Antibody Fv variants against phosphinothricin acetyltransferase

The target is phosphinothricin acetyltransferase from Alkalihalobacillus: MMYNIRQMIRSDWNEVKEIYRLGIETGNATFEKEVPSYESFVSNAVLECTLVATDEAGIQGWCKLNKSSNRYVYRGLGEVSTYVHPREKGKGLGDLLVHTLTQTSEENGFWTLSAGIFPENVASIKLHSKHGFEEVGVRKRVGQMQNGQWRDVILFERRSGRVGV

The starting Fv, numbered sequentially along each chain: VH: EVQLVQSGAEVKKPGSSVKVSCKASGGKKVALRISWVRQAPGQGLEWMGAINIGFEVTNYAQKFQGRVTITADESTSTAYMELSSLRSEDTAVYYCARRMVLTYALAYWGQGTLVTVSS VL: NFMLTQPHSVSESPGKTVTISCTRSSGSIDDSAVQWYQQRPGSAPTTVIYENNKRPSGVPDRFSGSIDSSSNSASLTISGLKTEDEADYYCQSYDNSLNTFVFGGGTKLTVL

The two are predicted to dock like this:
Amino acid sequence: MMYNIRQMIRSDWNEVKEIYRLGIETGNATFEKEVPSYESFVSNAVLECTLVATDEAGIQGWCKLNKSSNRYVYRGLGEVSTYVHPREKGKGLGDLLVHTLTQTSEENGFWTLSAGIFPENVASIKLHSKHGFEEVGVRKRVGQMQNGQWRDVILFERRSGRVGV
Amino acid sequence: EVQLVQSGAEVKKPGSSVKVSCKASGGKKVALRISWVRQAPGQGLEWMGAINIGFEVTNYAQKFQGRVTITADESTSTAYMELSSLRSEDTAVYYCARRMVLTYALAYWGQGTLVTVSS
Amino acid sequence: NFMLTQPHSVSESPGKTVTISCTRSSGSIDDSAVQWYQQRPGSAPTTVIYENNKRPSGVPDRFSGSIDSSSNSASLTISGLKTEDEADYYCQSYDNSLNTFVFGGGTKLTVL
């Protein structure tokens, strides 16, 4: 009972933003160079599937489901993002966040989750594979970092056995 | 059991503003989405806008954009709807309604607040 | 953005069946789920059908909902009409592109 998972609220933003910033600094979590504004962060979010993990010291991780498409036929498809504060590494928080997000997504009608993961982010690959995500392919040189470097992205997907069956 | 309790009836002059409150109680506080729907005498239901209380994310019907402001106080689970530049055609019963989990059904309704706009 | 059109009124005798239509003006009725509300005079609306054809707990099974893609419409059907069914009925759908709720104009059901 080390962590409590709950839905994010606006007052969490400063702590969520700091964890996001630390993830960006790794260079292996996202193409983003800067933390987005709160307005940008929530504009593409499935709000019901935007969660924080808390303990006595505050927020230690978060996860978010992003809309993949505005088309109604893809309404059950969402893209996951999961961030854990570096000081909380190796304590099972990533597992708890991905598990809870998967369960919450099904309760909210999502039948397929996706994740785009840099090949260099071995920890994230292991985490998602453990939770039933399967590699569907590599998107070669699909994004360009601000410094001009091209990066591959491995596309992972998890199909619910409960929703849309 | 989820309940929505609204503030009392109001009488307003044209050109003024009204602010109606809607306090949610019972059920879980998570994912509180409150819509505002009005009904003029003898008329149908008209959706005005909504708020997700925890995220403070709003959206509005085009007709009301610029005149309606929906806000919330997460600590008290209360939503507010403020309608400005009131006209006589704004005389209506104003309802708040909470969305059913996993659907776009408005499953829980407040008792309604009559706002009368007269000179 | 689209409109939902309902007949202004319908009437039928106790024990009979009535169907209230809800026709979508643009885009497909299949693009989002349709809800139906009952409103008695002086009261707030209550949900009688959600997600096209589901009944909330406590709503009699004589209330049913359906979708007809070919006519771009939804229908509320009330069988075994009772005098207590006399009310206004509204359909409602959701515009996914604008993130707005859309109500039909309402239908007054009279049970004679």

All structures and binding effects here are computed, not measured.

The first design carries heavy-chain K29→P + R33→T + G54→F + A107→G, and predicted affinity falls. In the starting baseline, heavy-chain R33 forms a salt bridge with target E48, and heavy-chain G54 makes a backbone-to-backbone hydrogen bond with target R10. Threonine cannot keep the bridge, but the variant has no reliable pose and the cause remains open.

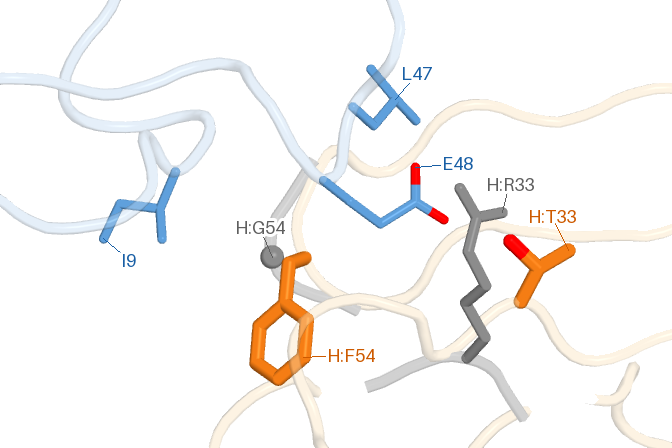
Heavy-chain G54→F + R33→T near target I9, L47 and E48, with old side chains gray, new ones orange and target residues blue. In every panel, a dashed line is a polar contact in that particular model; the discussion ignores those that don't recur across predictions.

With heavy-chain G54→M + L102→S and light-chain S32→D + N99→E, the modelled interaction gets weaker. Heavy-chain L102 rests against target E107 and N108 at the end of a helix. The smaller serine may give up that surface, though the new binding geometry is uncertain.

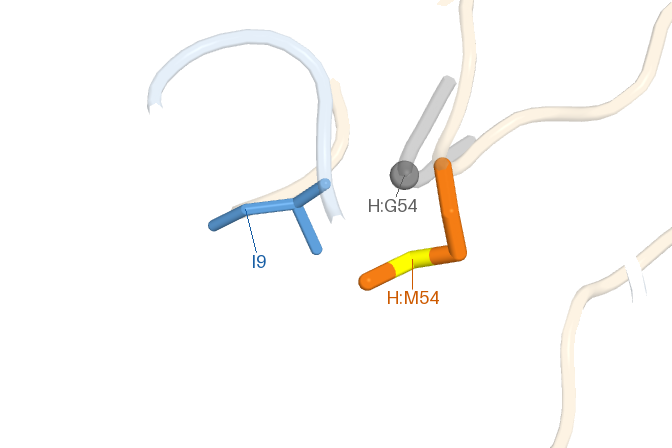
Heavy-chain G54→M beside target I9.

Heavy-chain V30→Y + G54→N + F55→Y with light-chain A33→V is predicted to bind more weakly. Heavy-chain F55 nestles among target Q7, M8, V42, L47 and T50, a largely nonpolar pocket where an added hydroxyl could be costly to bury. Without a dependable pose, that is only an inference.

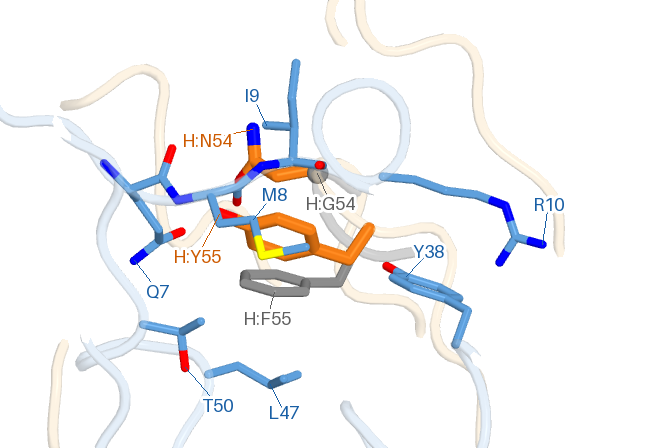
Heavy-chain F55→Y + G54→N overlaid on the baseline pose, with target Q7, M8, I9, R10, Y38, L47 and T50.

Heavy-chain A31→G + L102→Y with light-chain D31→P leaves predicted affinity about level, and the baseline stays. The tyrosine keeps leucine's contacts and adds a hydrogen bond to the backbone of target E107, while the proline lies against target Y72 and V73. The glycine retains a backbone hydrogen bond to target Q7 but loses alanine's contact with target E48, so gains and losses may cancel.

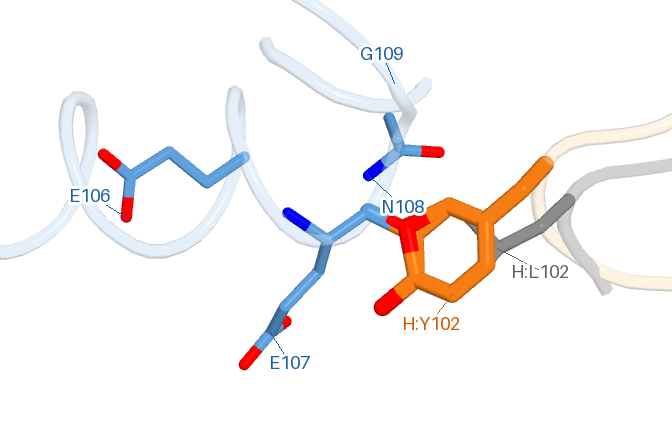
Heavy-chain L102→Y beside target E106, E107, N108 and G109.

Next comes heavy-chain V30→S + G54→V + F55→I, for which predicted affinity falls. The variant cannot be placed reliably. Two adjacent beta-branched residues might strain the CDR-H2 backbone, which in the baseline hydrogen-bonds to target R10 and Y38.

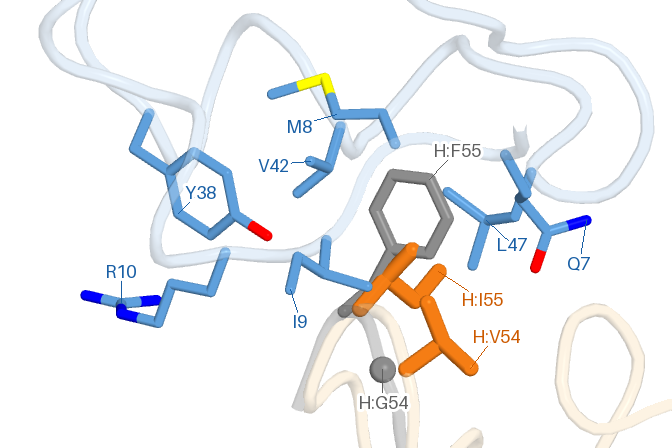
Heavy-chain F55→I + G54→V overlaid on the baseline pose, with target Q7, M8, I9, R10, Y38, V42 and L47.

Pairing heavy-chain E56→W with light-chain D30→V weakens the modelled interaction. The glutamate forms a salt bridge with target R10, whereas the aspartate only grazes target Y72. Losing the charge pair is a plausible cause, but where the tryptophan would sit is unresolved.

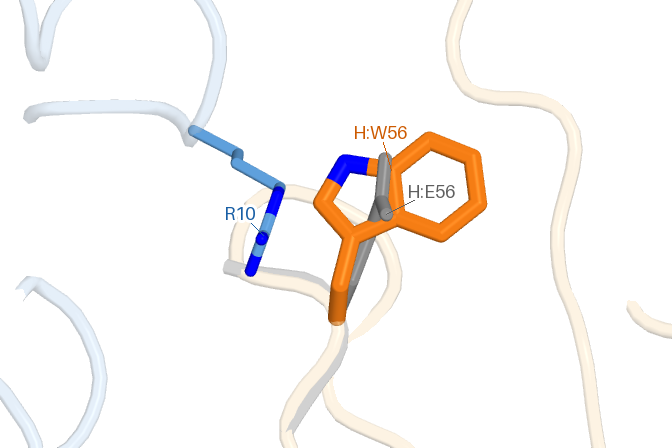
Heavy-chain E56→W overlaid on the baseline pose, beside target R10.

The design with heavy-chain R33→L + G54→I is predicted to bind more weakly. Leucine cannot pair with the charge of target E48, and isoleucine adds bulk where the loop meets the backbone of target R10. Either could matter, and no trustworthy pose separates them.

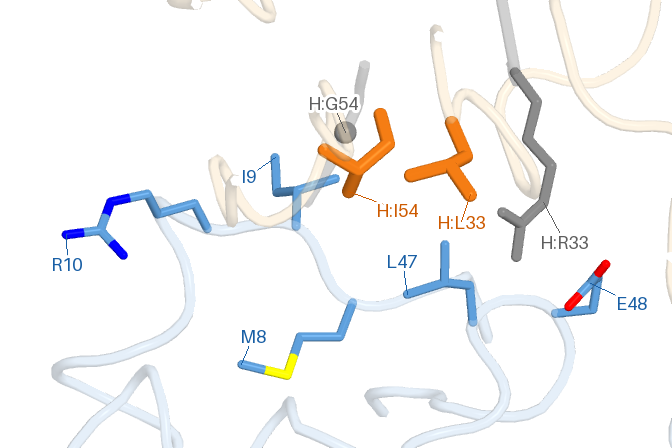
Heavy-chain G54→I + R33→L near target M8, I9, R10, L47 and E48.

With heavy-chain V101→G + L102→Y, predicted affinity rises sharply, and this becomes the baseline. The valine had no lasting contact, and the glycine just brushes target E48. The tyrosine lies over target N108 and G109, where leucine met target E107 and N108. Since the earlier design with this tyrosine showed no net gain, glycine may let CDR-H3 seat the ring differently, although neither replacement is tested alone.

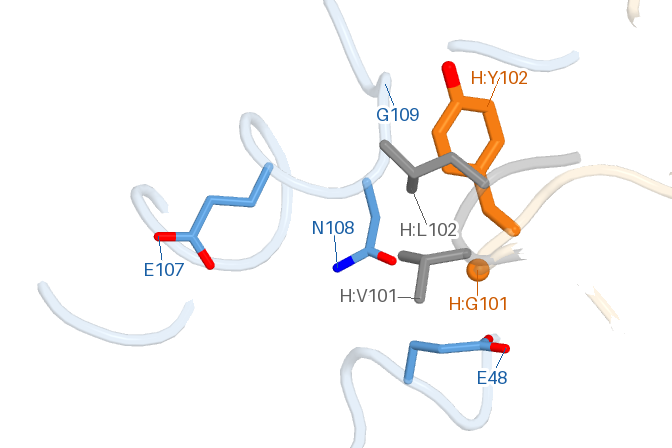
Heavy-chain L102→Y + V101→G with the old binder overlaid on the new pose, near target E48, E107, N108 and G109.

Heavy-chain R33→K + Y102→L with light-chain D30→G + S32→G makes the modelled interaction much weaker and the pose uncertain. The ring over target N108 and G109 is gone, lysine may reach target E48 less well than arginine, and two glycines may loosen the loop near target Y72. Heavy-chain G101 evidently cannot sustain the gain in this setting.

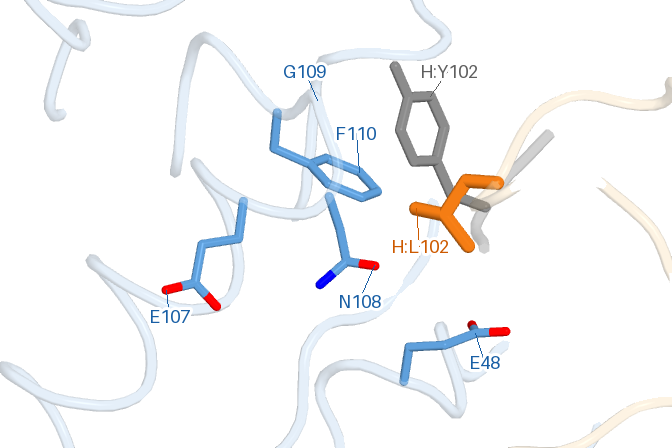
Heavy-chain Y102→L near target E48, E107, N108, G109 and F110.

Heavy-chain V30→T + R33→T + G54→F is predicted to bind more tightly and becomes the baseline. Heavy-chain T30 touches target Q7 less than valine did, and heavy-chain T33 gives up the bridge to target E48. The phenylalanine leans on target I9 while keeping the backbone bond to target R10. Elsewhere, heavy-chain A31 reaches target L47, and light-chain N96 hydrogen-bonds to the backbone of target N70. Two of these replacements also appear in the first design, so their effect may depend on the surrounding sequence.

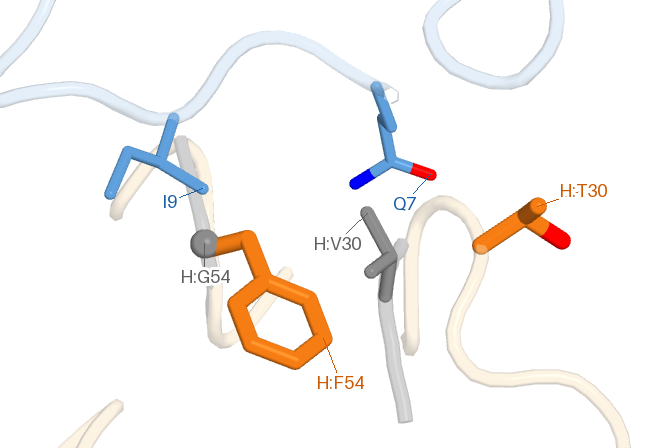
Heavy-chain G54→F + V30→T beside target Q7 and I9.

With heavy-chain F54→G + F55→M and light-chain N52→G + N96→L, the modelled interaction gets stronger, and all four replacements enter the baseline. Methionine keeps the contacts with target M8, L47 and T50 and the backbone bond to target Y38, while its packing moves from target Q7 to Y38. A flexible nonpolar chain may fit this pocket better than a rigid ring. Light-chain L96 trades the bond to target N70 for contact with the aromatic target Y72, which light-chain position 52 no longer brushes. Heavy-chain position 54 lets go of target I9, but heavy-chain E74 and V57 gain contacts with target I9 and L47, respectively. The gain comes despite heavy-chain A31 losing target L47 and E48, and light-chain E51 losing a hydrogen bond to target Y72.

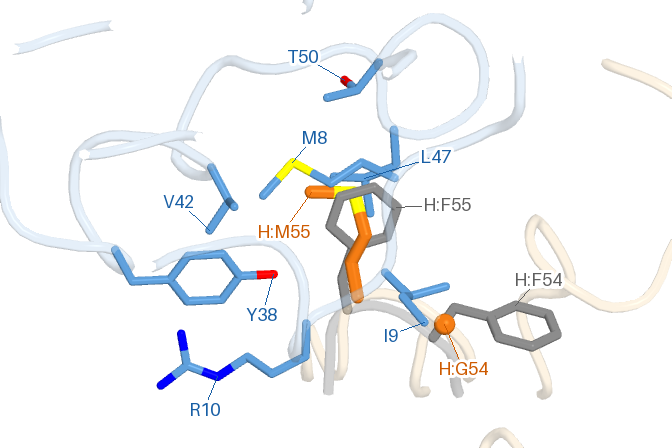
Heavy-chain F55→M + F54→G among target M8, I9, R10, Y38, V42, L47 and T50.

After heavy-chain G54→D + M55→F, predicted affinity falls steeply. Both backbone bonds survive, but the ring lacks methionine's packing against target Y38, and the pose shifts. Heavy-chain T30 loses its hydrogen bond to target Q7, and heavy-chain V57 and E74 part from target L47 and I9. A carboxylate against the nonpolar target I9 may add to the cost.

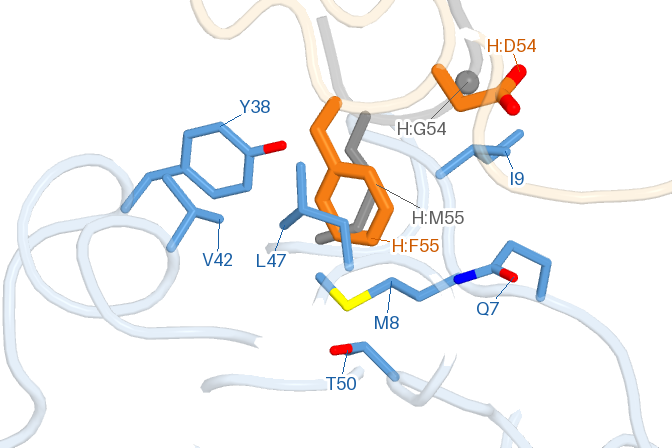
Heavy-chain M55→F + G54→D among target Q7, M8, I9, Y38, V42, L47 and T50.

Heavy-chain G54→F with light-chain P56→F is predicted to bind more weakly. The heavy-chain ring again meets target I9 and heavy-chain A31 regains target E48, but the hydrogen bond from heavy-chain T30 to target Q7 disappears. Light-chain position 56 stays off the interface, so suspicion falls on the heavy-chain replacement, though an indirect effect is possible.

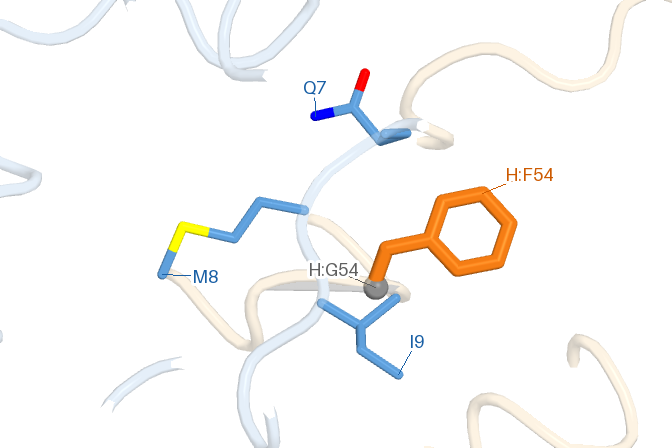
Heavy-chain G54→F beside target Q7, M8 and I9.

For light-chain D31→F + L96→V, the modelled interaction gets much weaker. Where aspartate skimmed target Y72, phenylalanine meets target V73, and the valine touches target N70 as well as Y72. Further contacts appear elsewhere, while heavy-chain E74 leaves target I9. These changes do not explain so large a drop.

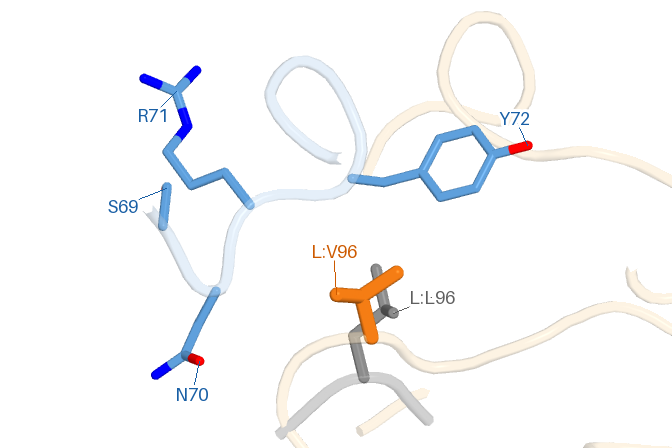
Light-chain L96→V near target S69, N70, R71 and Y72.

Heavy-chain T33→R + M55→F + Y102→N is predicted to bind far more weakly, with no well-defined pose. Asparagine probably cannot cover target N108 and G109 as tyrosine does, and the pocket loses its methionine. Any renewed pairing of arginine with target E48 does not compensate.

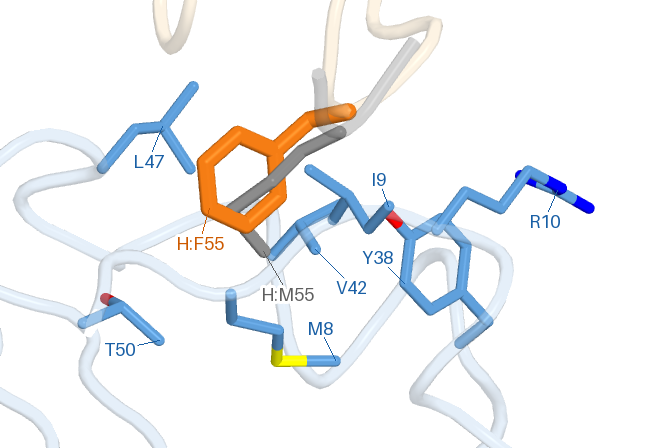
Heavy-chain M55→F among target M8, I9, R10, Y38, V42, L47 and T50.

The best design overall carries heavy-chain V30→T + R33→T + F55→M + V101→G + L102→Y and light-chain N52→G + N96→L. Its interface is confidently modelled, and its predicted affinity is far above that of the start.

Its sequence: VH: EVQLVQSGAEVKKPGSSVKVSCKASGGKKTALTISWVRQAPGQGLEWMGAINIGMEVTNYAQKFQGRVTITADESTSTAYMELSSLRSEDTAVYYCARRMGYTYALAYWGQGTLVTVSS VL: NFMLTQPHSVSESPGKTVTISCTRSSGSIDDSAVQWYQQRPGSAPTTVIYEGNKRPSGVPDRFSGSIDSSSNSASLTISGLKTEDEADYYCQSYDLSLNTFVFGGGTKLTVL

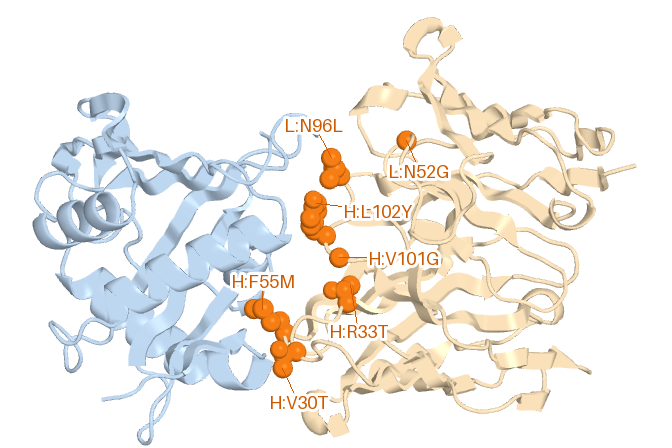
The whole final complex, with the target pale blue, the binder pale orange and side chains that differ from the start as orange spheres.

The predictions favor an interface carried mainly by the heavy chain. In CDR-H2, they favor methionine at heavy-chain 55, among target M8, Y38, L47 and T50, with heavy-chain N52 and V57 also covering target L47. Heavy-chain G54 and E56 hold target R10 by backbone bonding and packing, respectively. In CDR-H3, they favor a flexible heavy-chain G101 beside an aromatic Y102 that covers target N108 and G109. Heavy-chain R99 supplies the positive charge for target E48, and arginine at heavy-chain 33 is dispensable. The small heavy-chain T30 and A31 hydrogen-bond to target Q7, and light-chain L96 offers target Y72 a nonpolar partner.

Designs generally fare worse with a side chain at heavy-chain 54, although phenylalanine is tolerated in one setting. The predictions also argue against restoring the ring at heavy-chain 55, removing the acid at heavy-chain 56, shrinking heavy-chain Y102, or combining light-chain F31 with V96. Because every design changes several residues, these preferences are best read as applying to combinations.